Student: The starting design is a 73-residue minibinder: MNPGISLQFRPNGVGIVVGDDFDEEDFRPFTNKDDALEFLREQKAKVDEDSEDAELLQLMIEIVEEMKEEAQQ

Its target is a glycosyl transferase from Gammaproteobacteria, possibly a single domain: MKLALIIDDYLPDSTRVAAKMFHELAIHLQQWHQITVITPGRDQDEPLITSTLDGINIWRFKSGEIKDVGKVKRAINESLLSWRACHAIKSRVDKDTFDGIIYYSPSIFWGGLVKFLKNRCQCKAYLVLRDLFPRWAIDAGMINKGSLIERYFRFFEKYSCNQADMIGLMSKNNIDVFNADYRGYPTEVLHNWAMLSPITPPPNSYPSIRARLGLEGKVIFFTVATSVMPKIWLT

Folding the sequences together gives this model.
Amino acid sequence: MKLALIIDDYLPDSTRVAAKMFHELAIHLQQWHQITVITPGRDQDEPLITSTLDGINIWRFKSGEIKDVGKVKRAINESLLSWRACHAIKSRVDKDTFDGIIYYSPSIFWGGLVKFLKNRCQCKAYLVLRDLFPRWAIDAGMINKGSLIERYFRFFEKYSCNQADMIGLMSKNNIDVFNADYRGYPTEVLHNWAMLSPITPPPNSYPSIRARLGLEGKVIFFTVATSVMPKIWLT
Amino acid sequence: MNPGISLQFRPNGVGIVVGDDFDEEDFRPFTNKDDALEFLREQKAKVDEDSEDAELLQLMIEIVEEMKEEAQQ
Repeated sequence: MKLALIIDDYLPDSTRVAAKMFHELAIHLQQWHQITVITPGRDQDEPLITSTLDGINIWRFKSGEIKDVGKVKRAINESLLSWRACHAIKSRVDKDTFDGIIYYSPSIFWGGLVKFLKNRCQCKAYLVLRDLFPRWAIDAGMINKGSLIERYFRFFEKYSCNQADMIGLMSKNNIDVFNADYRGYPTEVLHNWAMLSPITPPPNSYPSIRARLGLEGKVIFFTVATSVMPKIWLT
Repeated sequence: MNPGISLQFRPNGVGIVVGDDFDEEDFRPFTNKDDALEFLREQKAKVDEDSEDAELLQLMIEIVEEMKEEAQQ
């Protein structure tokens, strides 16, 4: 399958642990798929820079970055991410470009880009929620509950979730927290190797075809990602 | 897709940015929110009132309405 991975911070421009982990995921997925990462370039003049890293296609779009303001204001300043991404890539995308879309938190601003890609490519989208923004900012007292700023971020969060054919969260507790804010979305637990507690498979179960590709402890992280994606894309 | 219009917060104030306007030299923070509100209301009138674009523009209008005006610099 030809997969678009929409990630807000990616190699080589980022050296953060999360960007390295996303690259490890992309390397794993490229065993079965052609991977393109769509990611913002916050320090570039070109509308779009295309490159490869370890066989992974990278489409880096000019997003701009406004520094020296508080975290909430910086988040508001990212409201045009989808618009800017779409306008950077639209000439490269036709019905055959992508067979599926995976988009990732923490950004809540991918809804417009995902809607564009789903419509142009006639494909399905999987949202991976590793964290719940604006929920954690409200709980930390950075955003007042019931405020216009919360309503603003909830608009984008809901718009992003509306594009997903499935939403993967990191635990059952995260699903319960998400369901307290939103109901009726298709959700499942997706284990993330960024967590320190990997899931151990049953020792004596009959494995599915997907589970047979995995071996011992290593399988839990990669098979969960693979099984969720093939299931959604095979329909 | 959104209307290509957003609020942008910078150290020198808040303004309205359109699409791919990245020029810091051309950024003009508003000091008269009536002009900002007139622009946002004009943009909202151009879209279907039941659309997501209209909802987003309305949220931006309400945010600007709650702002205190700053002294001009």

How does the binder sit?

Tutor: Its first strand lies along target I66, K73, I76, N77 and L80, with nearby loops reaching target W83 and R84. Its second helix covers a largely hydrophobic patch around target L148, Y152, F155 and F156. Nothing here is measured: the structures and all effects on binding are a model's predictions.

Student: What does G4->L + G19->Y do to the binder?

Tutor: Both glycines are in loops: G4 grazes target L80 and W83, and G19's backbone hydrogen-bonds to target R84. The design ranks lower. Y19 rests on target L80 and W83, but L4 finds no steady partner, and the bond to R84 disappears, as does binder N2's bond to target S79. The new packing may not repay those losses.

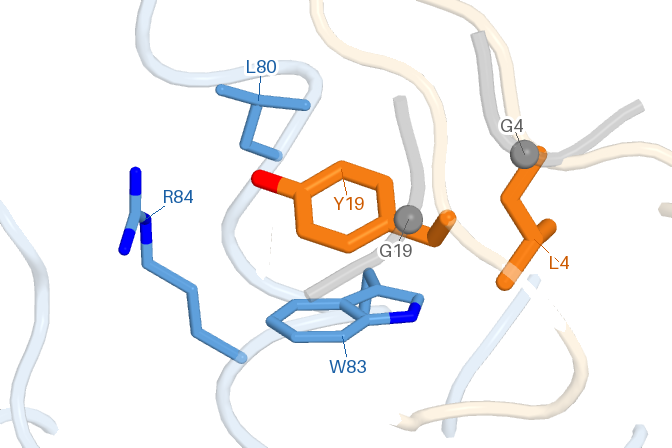
G4->L + G19->Y near target L80, W83 and R84, with the old binder overlaid on the new pose, old side chains gray, new ones orange and target residues blue. Here and below, any dashes link polar atoms that lie close in one sampled model; the text counts only contacts that most of the models share.

Student: And G19->F + E55->I + E62->L?

Tutor: Besides G19, this changes the second helix, where E55 lies against target F155, and E62 touches target L148 and forms a salt bridge with target R151. It ranks far lower than the start, with no reliable placement. Losing the bridge may matter, but the swaps cannot be separated.

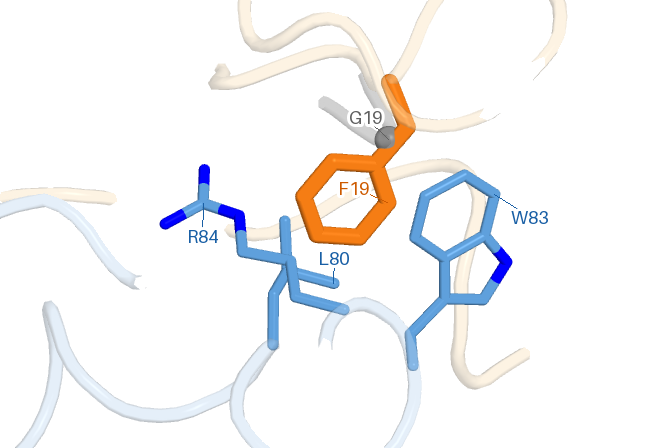
G19->F, overlaid on the earlier pose, near target L80, W83 and R84.

Student: What about S6->A alone?

Tutor: S6, in the first strand, sits against target L80. With alanine, the design ranks lower. A6 keeps that contact, but binder N2 loses its bond to target S79, binder L59 leaves target Y152, and binder F22's contacts shift. Perhaps alanine, a poor strand former, unsettles this segment.

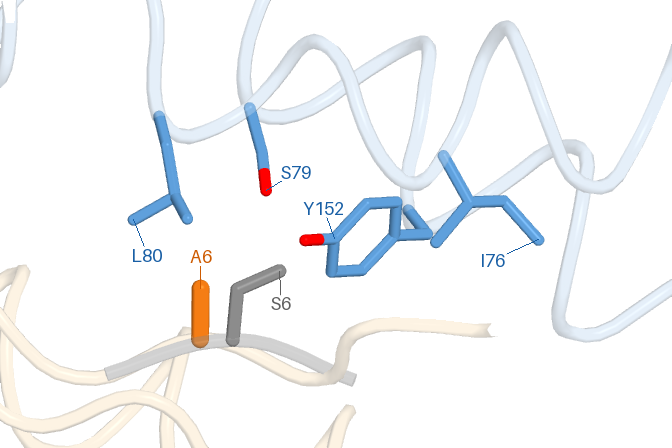
S6->A with target I76, S79, L80 and Y152.

Student: How does F9->A + E62->W fare?

Tutor: Strand residue F9 nestles against target K73 and I76, its backbone bonding to target N77, while E62 pairs with target R151. This ranks far lower, and the model cannot place it with confidence. Stripping a hydrophobic side chain from the strand and a charge from the helix plausibly disturbs both footholds.

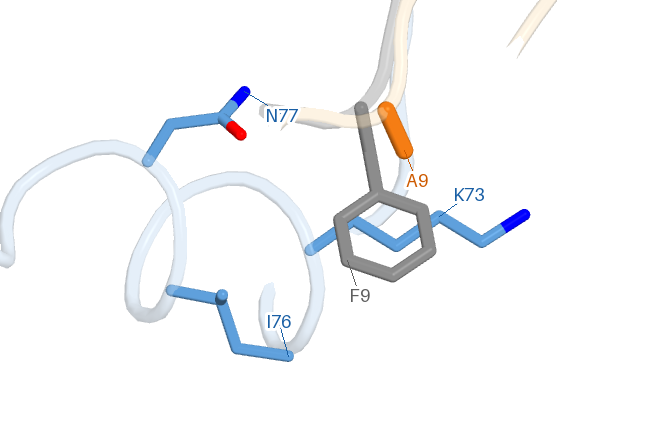
F9->A, overlaid on the earlier pose, beside target K73, I76 and N77.

Student: What happens with Q8->E?

Tutor: Q8, also in the first strand, leans on target I66. The design ranks higher and becomes the incumbent, the best so far and the base for further swaps. E8 only brushes target K67 and N77, while binder R10 moves from target I66 to K67. The acid may ease the repulsion between those positive charges, though the contacts offer no firm explanation.

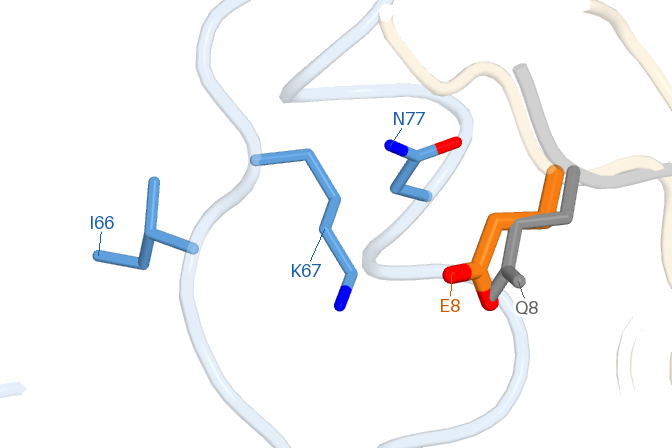
Q8->E with target I66, K67 and N77.

Student: And M1->L + E55->T + E62->I?

Tutor: In the incumbent, the terminal M1 just reaches target Y159, E55 meets target F155, and E62 meets target L148 and R151. The result ranks far lower and lacks a dependable pose. Threonine and isoleucine branch near the backbone, which may strain the helix, and neither can form a salt bridge.

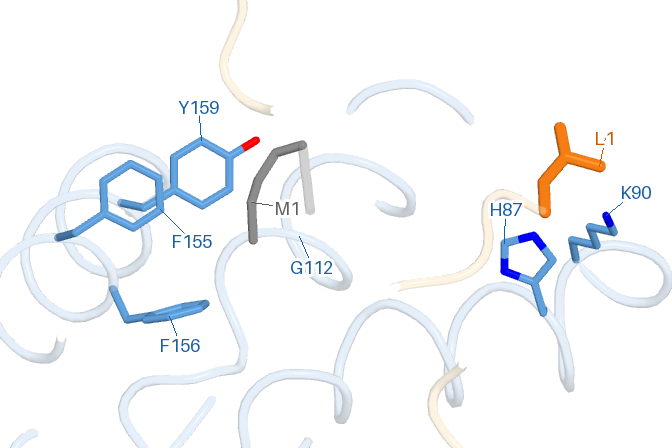
M1->L, overlaid on the earlier pose, with target G112, F155, F156 and Y159.

Student: What of P3->G + E66->P?

Tutor: Loop residue P3 skims target W83, and E66, in the second helix, rests on target L148. This design ranks far lower, with no trustworthy placement. Proline probably disrupts the helix, and glycine may loosen the loop.

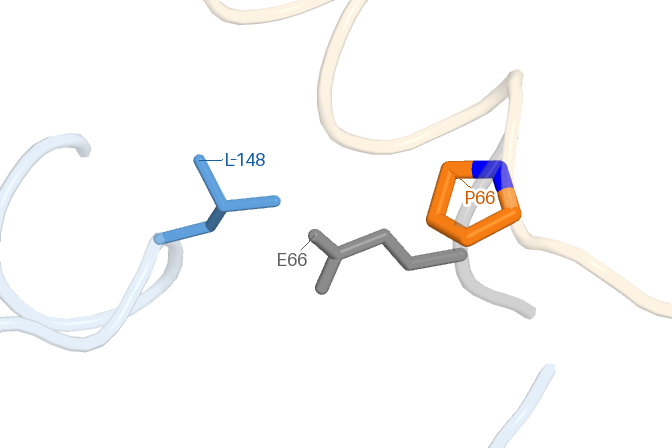
E66->P beside target L148.

Student: How about M1->F + S6->I + L59->D?

Tutor: M1 grazes target Y159, S6 touches target L80, and helix residue L59 sits among target R151, Y152 and F155. The combination ranks far lower, and its position is unresolved. Burying aspartate against aromatic rings is a likely cost, though the other swaps may contribute.

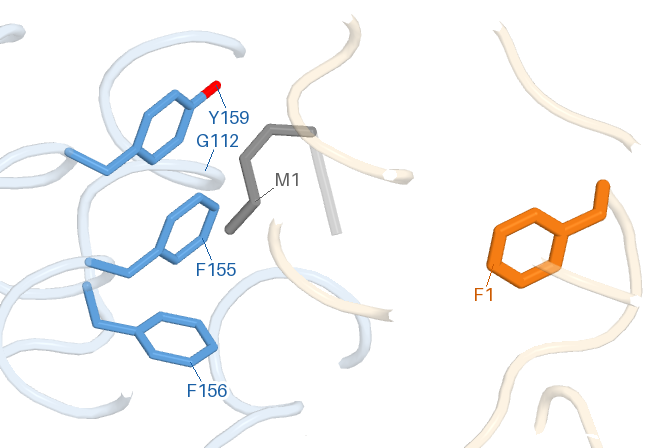
M1->F, overlaid on the earlier pose, with target G112, F155, F156 and Y159.

Student: And E55->Q + L56->H + L59->F?

Tutor: All three helix residues touch target F155; L56 also meets target Y152 and F156, and L59 target R151 and Y152. The design ranks far lower, without a convincing pose. Histidine is more polar than leucine and phenylalanine bulkier, so this face may no longer fit the aromatic patch.

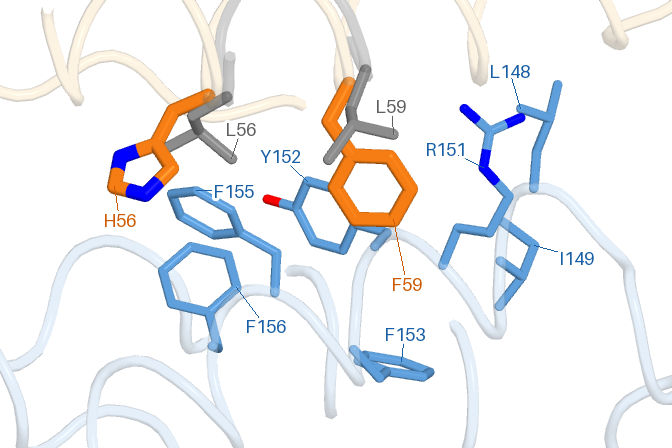
L56->H + L59->F, overlaid on the earlier pose, with target R151, Y152, F155 and F156.

Student: What does M1->V do alone?

Tutor: M1 has only that light contact with target Y159. The design ranks about the same, so the incumbent stays. V1 settles against Y159, apparently adding little.

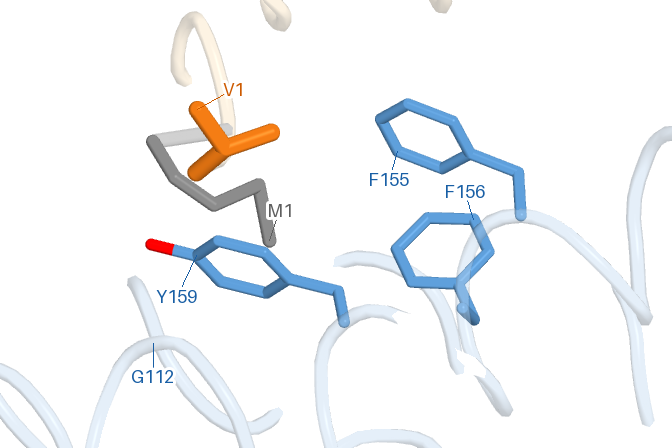
M1->V with target G112, F155, F156 and Y159.

Student: How does F22->N + L59->F + E62->D compare?

Tutor: Loop residue F22 covers target K62, S63, G64 and R84; L59 lies on the aromatic patch, and E62 bridges to target R151. It ranks far lower. N22 has no stable partner, and the shorter D62 keeps target L148 but loses the bridge. F59 adds target L148, and binder E8 pairs with target R84 as binder G19 lets go. The lost ring and bridge may outweigh those gains.

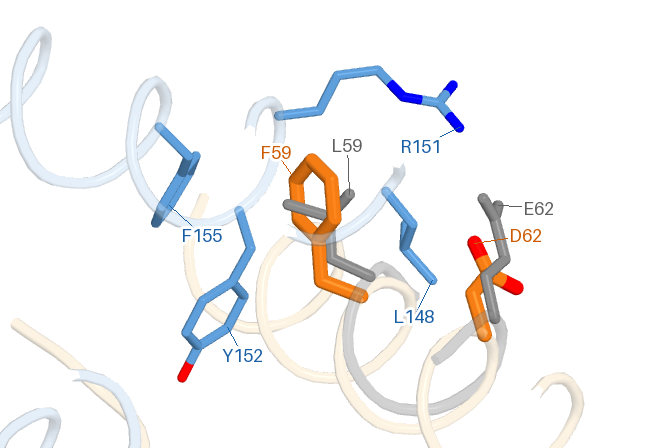
L59->F + E62->D with target L148, R151, Y152 and F155.

Student: What about N2->M + V17->F + E66->V?

Tutor: Loop residue N2 bonds to target S79's backbone, V17 in the second strand brushes target L80 and R84, and E66 touches target L148. This ranks far lower. The binder shifts: M2 and F17 graze target L148 and F155 respectively, and V66 lands on target L80. The added hydrophobic groups may encourage a different, poorer arrangement.

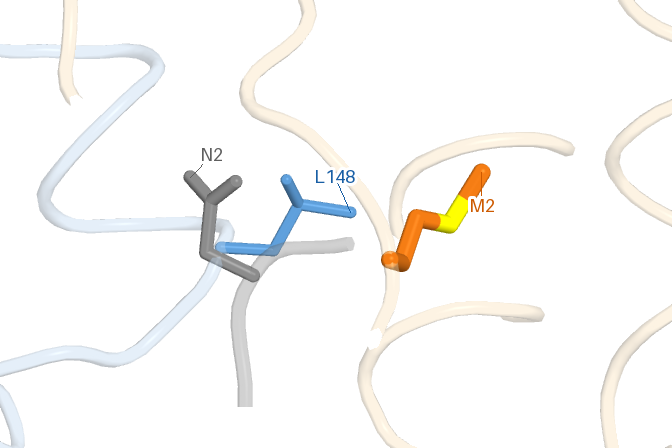
N2->M near target L148, with the old binder overlaid on the new pose.

Student: And L56->A by itself?

Tutor: L56 fits among target Y152, F155 and F156. Shortened to alanine, it gives a design that ranks lower. A56 reaches only F155, and binder N2 loses its bond to target S79. Leucine's bulk probably helps fill the space between the rings.

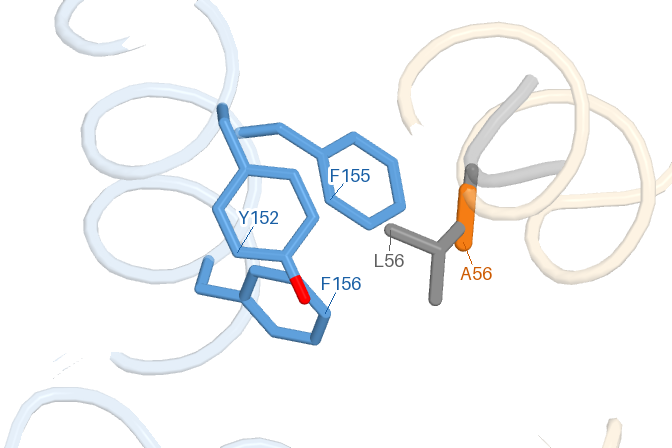
L56->A with target Y152, F155 and F156.

Student: What comes of F9->L + E52->L?

Tutor: F9 contacts target K73, I76 and N77, and helix residue E52 lies against target F155 and Y159. The pair ranks higher and is carried forward. The pose shifts, with L9 keeping the old contacts and L52 touching target F155. Binder L7 gains a backbone bond to target S79 as binder N2 loses its own, binder M1 and P3 reach target F155 and G112 respectively, and binder R10 leaves target K67. Leucine may suit the aromatic patch better than glutamate, but neither swap is tested alone.

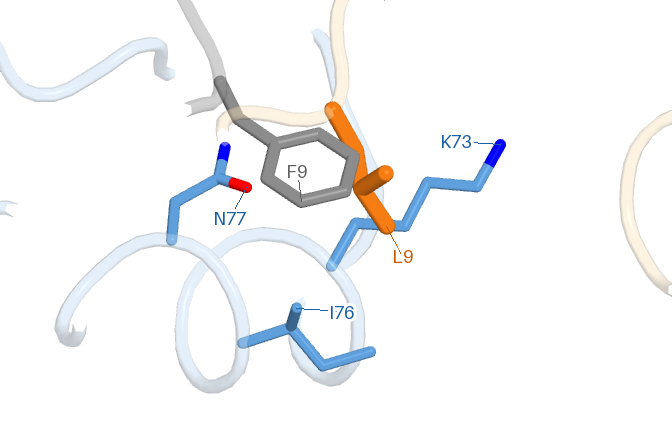
F9->L with target K73, I76 and N77, the old binder overlaid on the new pose.

Student: And I5->M + R10->K + K33->Y?

Tutor: Loop residue I5 skims target F156, R10 in the strand skims target V69, and K33, in the first helix, has no steady contact. The design ranks higher and takes over as incumbent. The replacements touch no more than before, but binder M67 now rests on target K73, and binder E70 forms a salt bridge with it. Those may help, though the contacts don't explain how the swaps bring them about.

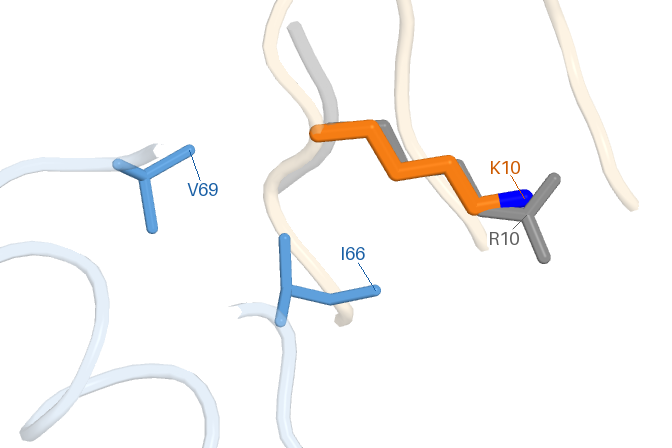
R10->K with target I66 and V69.

Student: What about L7->Q + L9->F?

Tutor: These strand residues make backbone bonds to target S79 and N77 respectively, and L9 also lies against target K73 and I76. The design ranks far lower and has no reliable pose. Earlier designs accommodate F9, so suspicion falls on the polar Q7, although phenylalanine may fit the shifted pose less well.

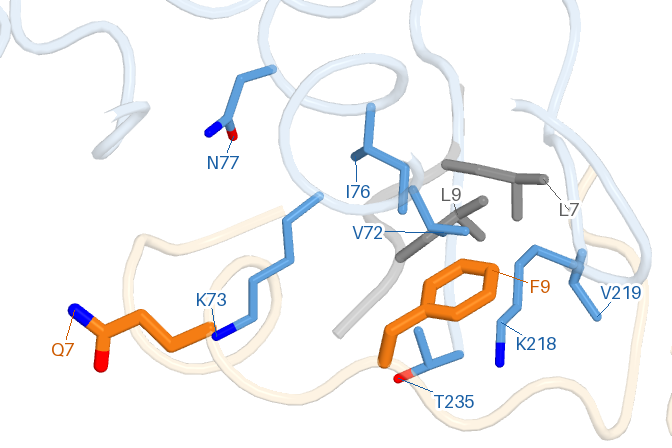
L7->Q + L9->F with target V72, K73, I76 and N77.

Student: Where does that leave the binder?

Tutor: The best design overall carries I5->M + Q8->E + F9->L + R10->K + K33->Y + E52->L. It ranks far higher than the start, with a confidently predicted interface.

Its sequence is: MNPGMSLELKPNGVGIVVGDDFDEEDFRPFTNYDDALEFLREQKAKVDEDSLDAELLQLMIEIVEEMKEEAQQ

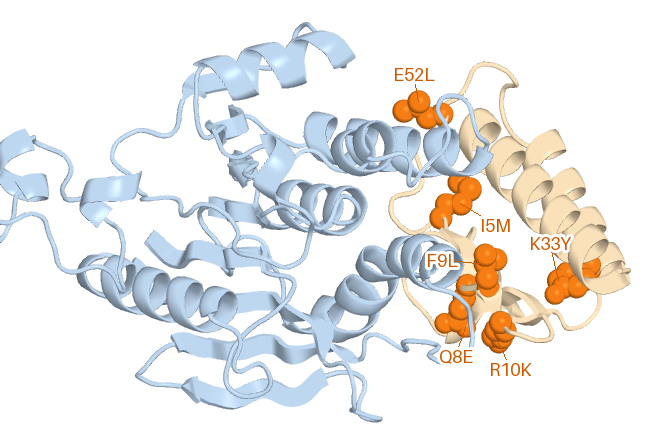
The whole final complex, target pale blue and binder pale orange, with side chains that differ from the start as orange spheres.

Student: So what does this target want from a binder?

Tutor: The predictions favor a strand and a helix gripping separate patches. In the binder's strand, they favor leucines at 7 and 9, their backbones bonded to target S79 and N77, serine over alanine at 6, and glutamate at 8, which ends up paired with target R84. Nearby, binder F22 sets its ring against target W83, C86 and F116, and binder D23 pairs with target K90.

On the binder's helix, they favor leucines at 52, 56 and 59 against the target's aromatic patch, with the most direct evidence for 56, and glutamates at 62 and 70 to reach target R151 and K73. They argue against shrinking binder L56. More tentatively, because those swaps come in groups, they also argue against charge or extra bulk at 59, replacing E55 or E62, proline in the helix, an aromatic ring at 19, and polar side chains at 7 or 22.